# Editing a minibinder against a phasin protein

A proline caps the start of a helix in the phasin protein of Spirosoma endophyticum. Beyond it runs a face rich in valine and isoleucine, and nearby lies a loop bearing aromatic side chains. This surface is the target of an 80-residue helical minibinder. Every structure and outcome here is computed, and none is measured.

Target sequence: MDTTLNSIHMKNVRVGNHPFMDQSLIAKINSANVALQQLQPINGPTALIVSYVQIKTFCLDLLQANPDNPSFIQAFDMLNEANWKIASPMLDFYESKRVKSYQEAFSQLKATTQAAVTVLTQ

Starting binder sequence: MIDYKKILESPSDRAKEFIIEEASSIIKKLIEKLKGSKAEREKIEKLFKEAEKVEDLQEKAERLLETLEYADEEFLKELQ

Co-folded model of the target and the binder:
């Protein structure tokens, strides 16, 4: 049997790294990403943002349970940066009517989200 | 169509807080950008002010998403 210190360390790692909770969160992220990838520009920017925020939230939960995991840090940072890439072009289209800018921003958020999800599973 | 009620019934209050933050930020920017339609801006402003008064996280998030959906409907008409 391992020492009390090793048992405490494994218990603390398990509390901070809950393999069952991590798998459940990763499954939720993958499922939400499948739904996000099915969205089309006609569905509107709100639908895309809600799906993106849901994935971002699950990623933050995963990162908080595993704060030193470099893949989780990188994925969450990618998602944070992606938010600002789409918000301005979508809002500018509302005023400027540049349809291609919106369609490109829509595609970019979907692609960045997919890339972040891929990083989580490295 | 996204079922916001299903998403917002998830166990994480964090998701509701993120939605409130993101939706509020976007609505504020929309209000700044809607210089050409005073009636549309006033309607969005009214909906936003009503949502800001709500204390319940789920109801607040739902009202803010409904405000964005109203703005989306006008935006999506331009895609037709």
């Amino acid at each position: 049997m391992d020492t009390t210190l090793n048992s405490i360390h494994m218990k603390n790692v398990r509390v901070g790294n809950h393999p069952f909770m991590d798998q459940s969160l990763i499954a939720k992220i993958n499922s939400a990403n499948v739904a996000l990838q099915q969205l089309q520009p006609i569905n509107g920017p709100t639908a895309l943002i809600v799906s993106y925020v849901q994935i971002k939230t699950f990623c933050l939960d995963l990162l908080q349970a595993n704060p030193d995991n470099p893949s989780f840090i990188q994925a969450f940072d990618m998602l944070n940066e992606a938010n600002w890439k789409i918000a301005s072009p979508m809002l500018d289209f509302y005023e400027s009517k540049r349809v291609k800018s919106y369609q490109e921003a829509f595609s970019q958020l979907k692609a960045t989200t997919q890339a972040a999800v891929t990083v989580l599973t490295q | 169509m996204i079922d916001y009620k299903k998403i917002l019934e998830s166990p994480s209050d964090r998701a509701k807080e993120f939605i409130i933050e993101e939706a509020s930020s976007i609505i504020k920017k929309l209000i700044e950008k809607l210089k050409g339609s005073k009636a549309e801006r006033e309607k969005i402003e009214k909906l936003f002010k009503e949502a800001e008064k709500v204390e319940d996280l789920q109801e607040k998030a739902e009202r803010l998403l409904e405000t964005l959906e109203y703005a989306d409907e006008e935006f999506l008409k331009e895609l037709q």

The binder meets the target mainly through its second and fourth helices. Each design edits the best design so far and is compared with it.

## Design 1: I26F and D72T

The binder's Ile26 rests on target Leu91, while its Asp72 touches target Pro45 and hydrogen-bonds to Thr46, backbone included. The prediction for this pair is much weaker binding. No reliable complex emerges. The ring may crowd Leu91, and threonine may not reproduce aspartate's bonds, but the effects cannot be separated.

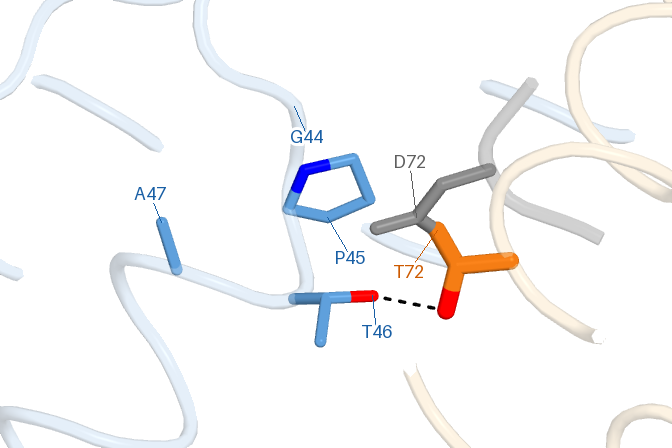
D72T near target Pro45 and Thr46, with the old side chain gray, the new one orange and target residues blue. The close-ups each come from a single predicted structure, whose polar contacts are dashed; the text follows the consensus of the predictions, so the two can differ.

## Design 2: I2Q and L30F

Ile2, in the binder's opening loop, contacts target Ala47, and Leu30 in helix 2 contacts target Tyr94. I2Q with L30F likely makes a far poorer binder. Its placement is uncertain, perhaps because one nonpolar contact turns polar while another grows bulkier.

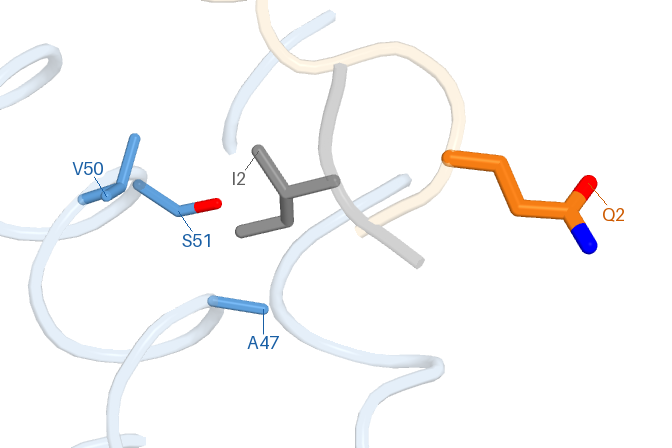
I2Q beside target Ala47, Val50 and Ser51.

## Design 3: F18N and Y70E

Binder Phe18 lies against target Val53, while binder Tyr70, in helix 4, has no lasting contact. The interface after these edits is plausibly less stable. The model finds no dependable arrangement. A small, polar asparagine would cover valine poorly, though Y70E could also disturb the binder's fold.

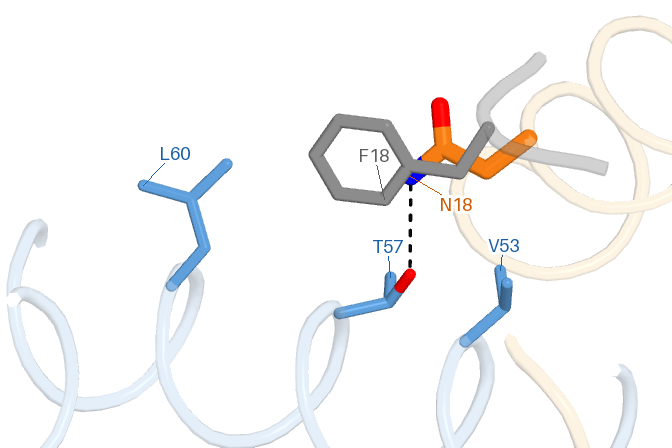
F18N beside target Val53, Thr57 and Leu60.

## Design 4: F18H and L34M

Histidine now replaces the binder's ring over target Val53, and methionine replaces a loop leucine with no regular target partner. Once both are introduced, the predicted interaction weakens sharply. The docking is again unresolved, suggesting that a smaller, more polar ring is no substitute for phenylalanine. The starting binder remains the best design so far.

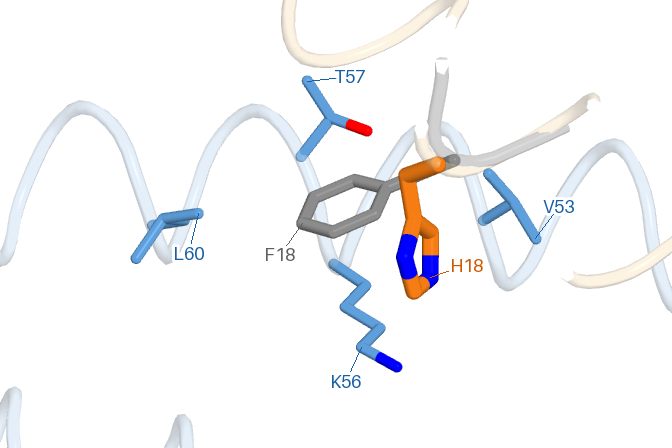
F18H near target Val53, Lys56, Thr57 and Leu60, with the variant laid onto the earlier design's pose.

## Design 5: P11F and E74D

Neither the binder's loop residue Pro11 nor its helix 4 residue Glu74 consistently touches the target. As a result of these edits, predicted affinity increases, and both are carried forward.

Phe11 lies on target Val50 and Gln54, while Asp74 stays out of contact. Binder Arg14 gains bonds to target Asp61 and Gln64, and binder Phe18 reaches target Lys56, although the salt bridge from binder Glu78 to target Lys97 disappears. Extra nonpolar coverage by the ring is the likeliest explanation, but neither edit is tested alone.

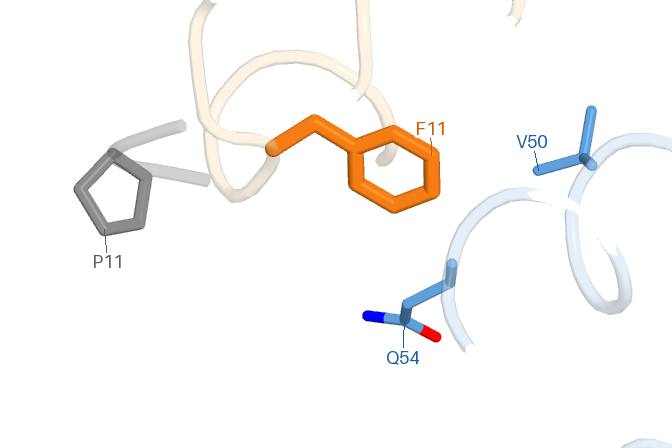
P11F beside target Val50 and Gln54, with the old binder laid onto the new pose.

## Design 6: F18Y, D74G and L79A

Binder Phe18 now spans target Val53, Lys56, Thr57 and Leu60. Binder Asp74 has no partner, and Leu79, ending helix 4, sits among target Ile42, Val99 and Tyr102. The forecast is a large loss of binding.

Tyr18 hydrogen-bonds to target Lys56 but leaves Thr57 and Leu60. Ala79 trades its cluster for target Phe93. The new bond probably cannot repay the lost packing, and glycine may loosen the helix.

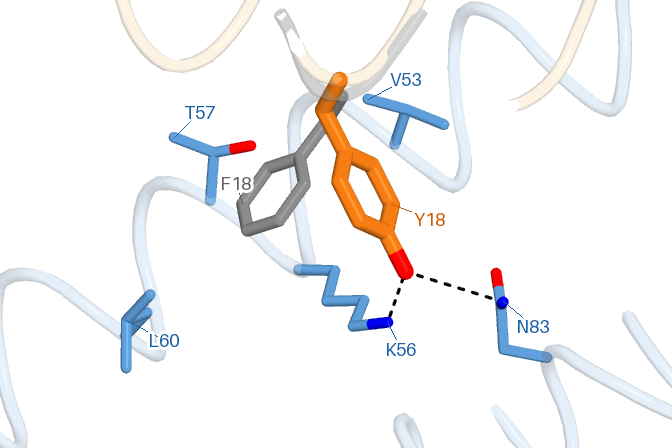
F18Y among target Val53, Lys56, Thr57 and Leu60.

## Design 7: R14H and F75Y

The binder's Arg14, early in helix 2, lies along target Thr57 and Leu60, with a salt bridge to Asp61 and a hydrogen bond to Gln64. Its Phe75 contacts target Pro45, Phe93 and Tyr102. This design is likely a much poorer binder than the best design so far.

His14 loses touch with the target, and neighboring Phe18 loses much of its packing. Tyr75 shifts to target Phe93 and Tyr94, perhaps because its hydroxyl fits the original recess badly.

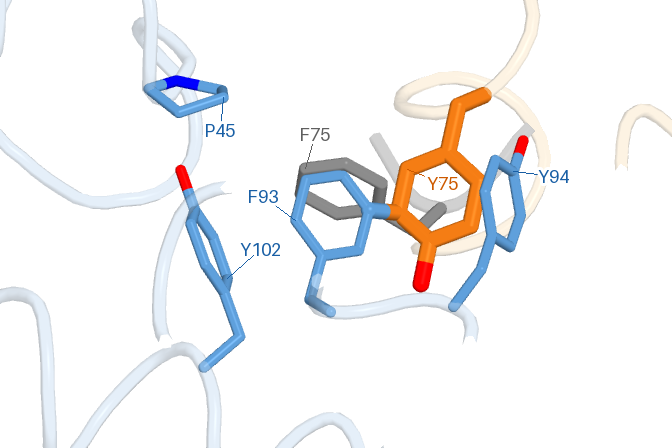
F75Y among target Pro45, Phe93, Tyr94 and Tyr102.

## Design 8: L65F and L68R

Both binder leucines project from helix 4 onto target Thr46, and Leu65 also reaches Val50. The edited interface is plausibly far less stable. No trustworthy complex is found. Added bulk and a partly buried charge could each spoil the close fit.

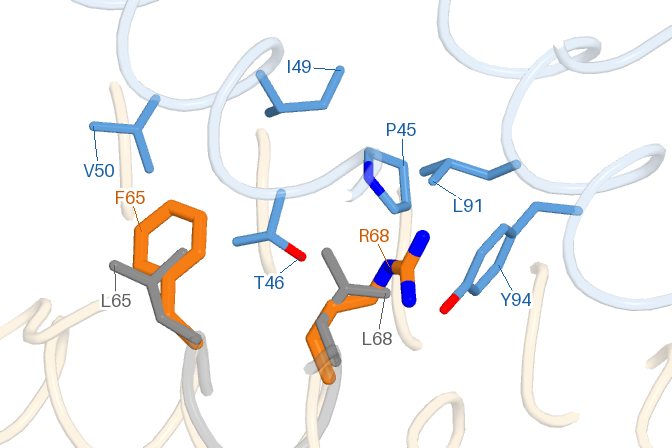
L68R and L65F near target Thr46, Ile49 and Val50.

## Design 9: F11W and L65Q

Binder Phe11 covers target Val50 and Gln54, and binder Leu65 covers target Thr46 and Val50. With both edits in place, the modelled interaction weakens.

Trp11 adds target Val53, but binder Phe18 loses that residue and Lys56. Gln65 keeps only target Val50. The larger ring may displace its neighbor, while glutamine offers a less hydrophobic surface.

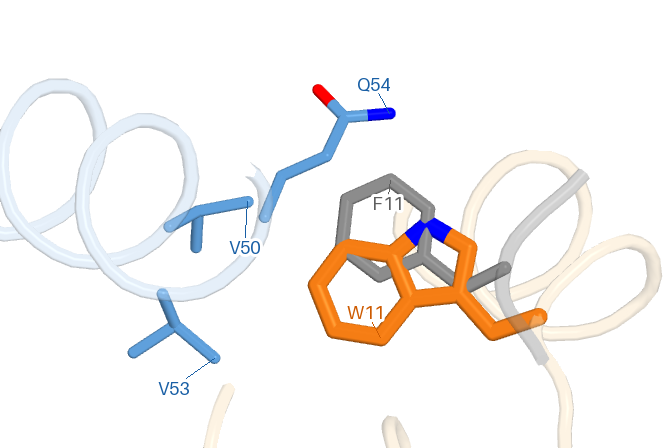
F11W beside target Val50, Val53 and Gln54.

## Design 10: R14L, I26K and F75Y

These edits replace the binder's arginine bonded to target Asp61 and Gln64, its isoleucine on target Ile49 and Leu91, and its ring against target Pro45, Phe93 and Tyr102. Predicted affinity falls steeply. The binder has no settled position. A charge between Ile49 and Leu91 is a plausible cause, though any of the edits could contribute.

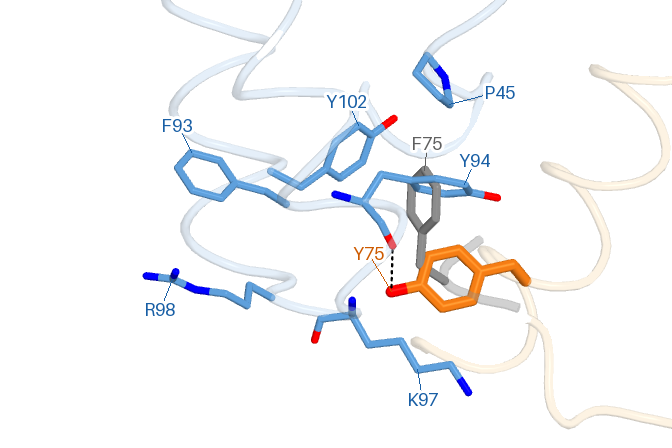
F75Y near target Pro45, Phe93, Tyr94 and Tyr102.

## Design 11: R14S, I19L and L76E

Binder Arg14 reaches target Asp61 and Gln64, Ile19 in helix 2 meets target Val50 and Val53, and Leu76 in helix 4 lies over target Gly44. The predicted effect is reduced binding.

Ser14 makes no stable contact, Leu19 keeps only target Val53, and Glu76 merely grazes target Ile42 and Asn43. Binder Phe11 also leaves target Val50, so thinner packing probably contributes.

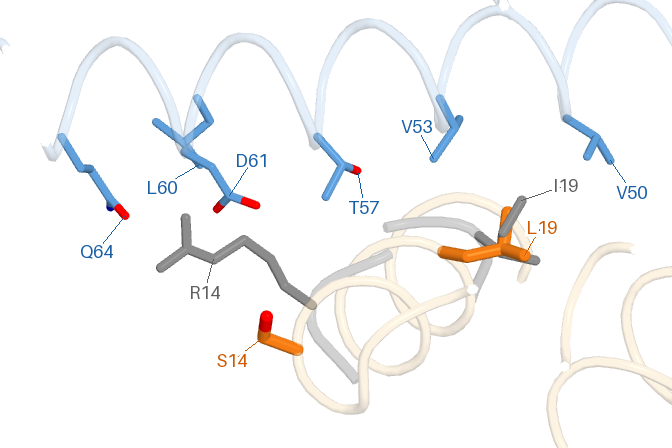
R14S and I19L along target Val50, Val53, Thr57, Leu60, Asp61 and Gln64.

## Design 12: K33R and E78P

Binder Lys33, late in helix 2, forms a salt bridge with target Glu95, and binder Glu78 brushes target Phe93 and Lys97. The pair likely yields a poorer binder.

Arg33 bridges to both target Asp92 and Glu95, while Pro78 skims target Val99. These contacts do not explain the decline. Proline, lacking a backbone hydrogen-bond donor, may distort the end of helix 4.

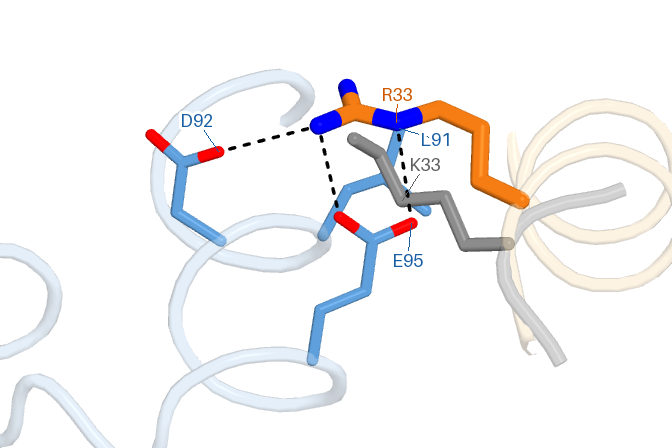
K33R near target Leu91, Asp92 and Glu95.

## Design 13: F11I, L68Y and L79I

Binder Phe11 rests on target Val50 and Gln54, Leu68 on target Thr46, and Leu79 on target Ile42, Val99 and Tyr102. The resulting interface is plausibly much less stable. No convincing arrangement appears. All the replacements are largely hydrophobic, which suggests that shape matters too.

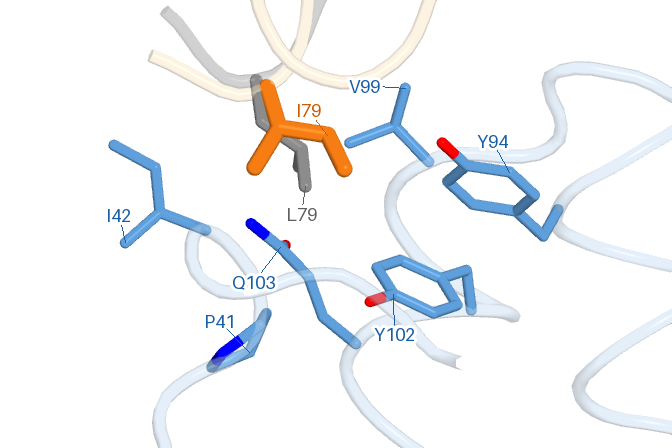
L79I near target Ile42, Val99 and Tyr102.

## Design 14: R14Y and L65D

Tyrosine replaces the binder arginine bonded to target Asp61 and Gln64, and aspartate replaces the binder leucine on target Thr46 and Val50. The computed interaction then weakens greatly. The complex is poorly defined. Burying a carboxylate against valine is probably costly, although R14Y may share the blame.

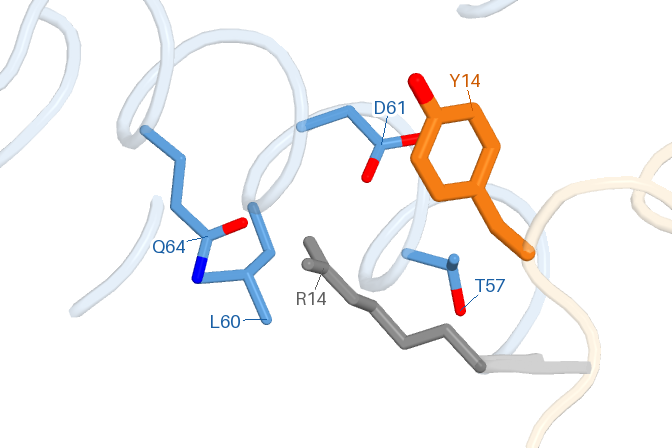
R14Y near target Thr57, Leu60, Asp61 and Gln64, with the variant laid onto the earlier design's pose.

## Design 15: R14H and A71M

Binder Arg14 has its bonds to target Asp61 and Gln64, whereas Ala71 in helix 4 only just reaches target Tyr94. With these edits, expected affinity decreases.

His14 brushes target Thr57 and Asp61, Met71 finds no partner, and binder Phe18 leaves target Lys56. Contacts seem to be surrendered with little in return. Design 5 remains the best design so far.

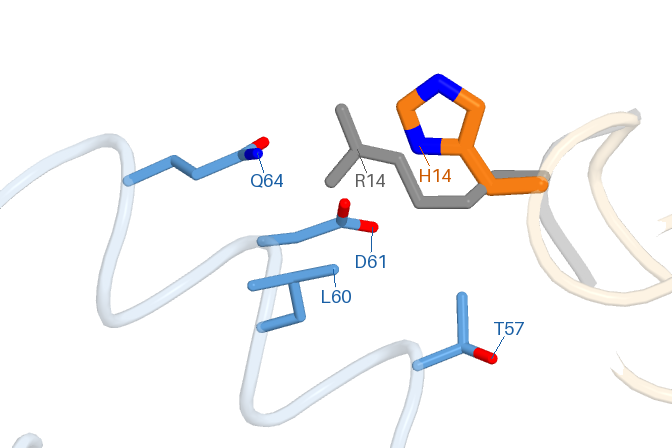
R14H near target Thr57, Leu60, Asp61 and Gln64.

## Design 16: E22L and L79Y

Binder Glu22, midway along helix 2, forms a salt bridge with target Lys56 and a hydrogen bond with Asn83. Binder Leu79 touches target Ile42, Val99 and Tyr102. The prediction is enhanced binding, and both edits are kept.

Leu22 settles on target Ile49 and Tyr52. Tyr79 retains leucine's partners, adds target Pro41 and Gln103, and hydrogen-bonds to the latter. Both edits plausibly bury more nonpolar surface, outweighing the lost polar bonds, but their shares are unknown.

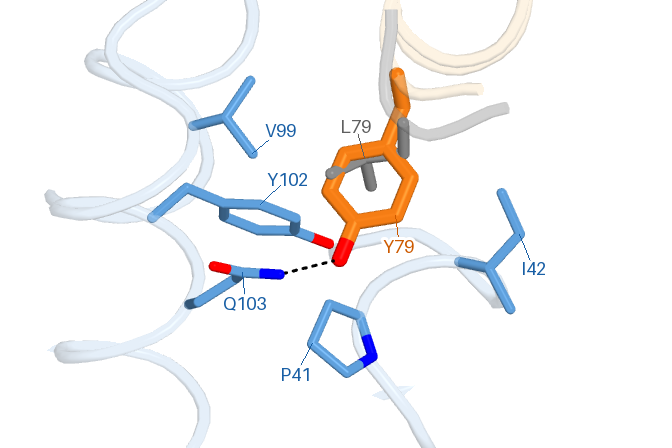
L79Y among target Pro41, Ile42, Val99, Tyr102 and Gln103.

## Design 17: R14F, K33R and D72T

Binder Arg14 touches target Leu60 and bonds to Asp61 and Gln64, Lys33 pairs with target Glu95, and Asp72 touches target Pro45 and bonds to Thr46. This design is likely a better binder, and it becomes the best design so far.

Phe14 only grazes target Thr57, Leu60 and Gln64. Arg33 pairs with target Asp92, and Thr72 keeps just Pro45. Binder Leu22 gains target Ala87 and Ser88, and binder Ser25 hydrogen-bonds to that serine. A closer seating of helix 2 may explain the gain. The old polar bonds appear dispensable here, and the presence of D72T and K33R casts suspicion on their earlier companions, I26F and E78P.

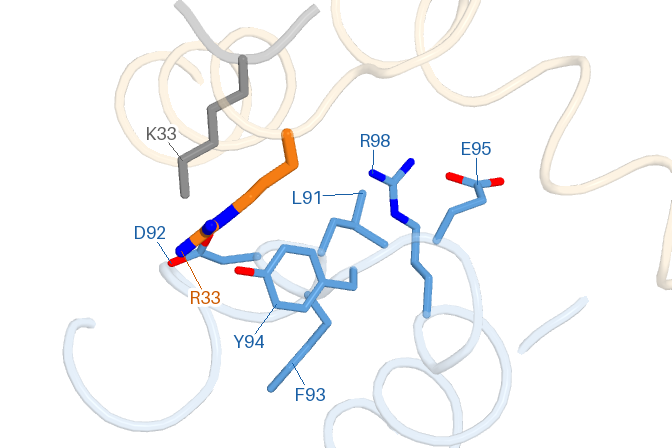
K33R near target Leu91, Asp92 and Glu95.

## Design 18: Y4F, L22A and L76N

Binder Tyr4, in helix 1, contacts target Thr46. Leu22 sits among target Ile49, Tyr52, Ala87 and Ser88, and Leu76 meets target Gly44, Pro45 and Tyr102. The interface after these edits is plausibly far less stable. The model cannot place the binder with assurance, probably because both main helices give up a well-packed leucine.

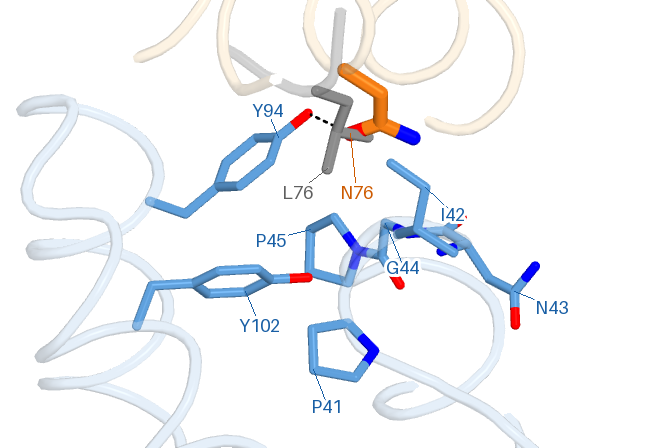
L76N near target Gly44, Pro45 and Tyr102.

## Design 19: F14I, L22D and F75L

Binder Phe14 lightly touches target Thr57, Leu60 and Gln64, and Leu22 fills the patch around target Ile49 and Tyr52. Binder Phe75 now contacts target Leu91, Arg98, Val99 and Tyr102. Once the edits are introduced, the predicted interaction weakens markedly.

Ile14 remains peripheral. Asp22 turns to target Lys56 and Asn83, much as glutamate did, and the binder's hydrogen bonds to target Ser88 vanish. Leu75 reaches only target Phe93 and Tyr102. A salt bridge again seems a poor exchange for packing.

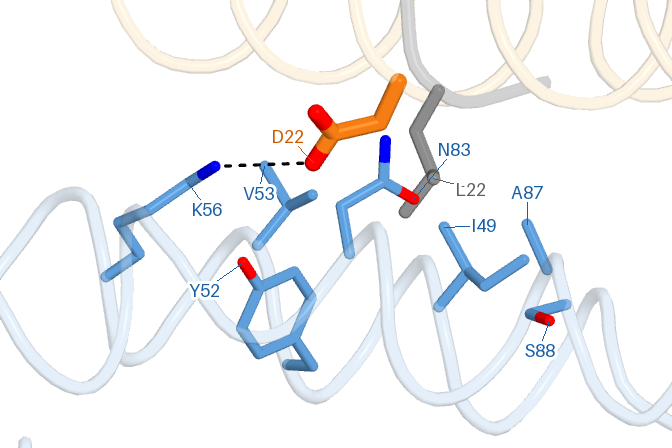
L22D among target Ile49, Tyr52, Lys56, Asn83, Ala87 and Ser88.

## The overall best design

Design 17 carries P11F, R14F, E22L, K33R, D72T, E74D and L79Y. Its interface is modelled with confidence, and it is predicted to bind far better than the starting binder.

Final binder sequence: MIDYKKILESFSDFAKEFIIELASSIIKKLIERLKGSKAEREKIEKLFKEAEKVEDLQEKAERLLETLEYATEDFLKEYQ

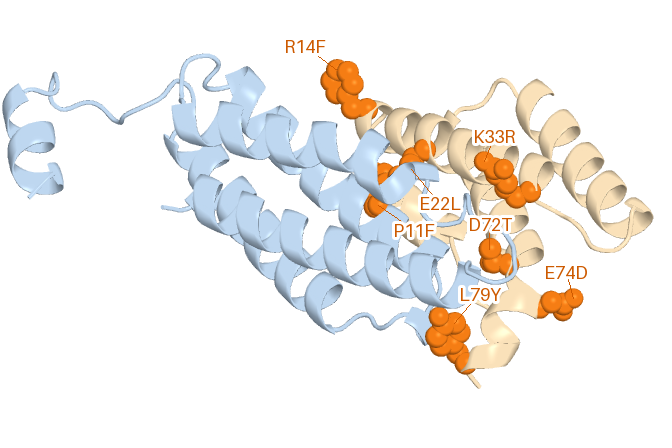
The final complex, with the target pale blue, the binder pale orange and side chains that differ from the start as orange spheres.

## What the target wants

The predictions favor continuous, well-fitted hydrophobic cover, though edits made in groups leave each position's preference an inference. Along the target helix from Ile49 to Leu60, they favor phenylalanine at binder positions 11 and 18, isoleucine at 19 and 26, and leucine at 22. Binder Leu65 and Leu68 suit target Thr46. The target patch around Ile42, Pro45, Val99 and Tyr102 suits binder Phe75, Leu76 and Tyr79.

Polar contacts are favored at the rim, where binder Ser25 and Lys29 meet target Ser88 and binder Arg33 meets target Asp92. Binder position 14 accepts arginine or phenylalanine, and 72 accepts aspartate or threonine.

The predictions argue against charged or small polar side chains at the packed positions, extra bulk at binder 26, 65 and 68, hydroxyls on the rings at 18 and 75, and glycine or proline in helix 4. A new salt bridge or hydrogen bond is not expected to compensate for lost packing.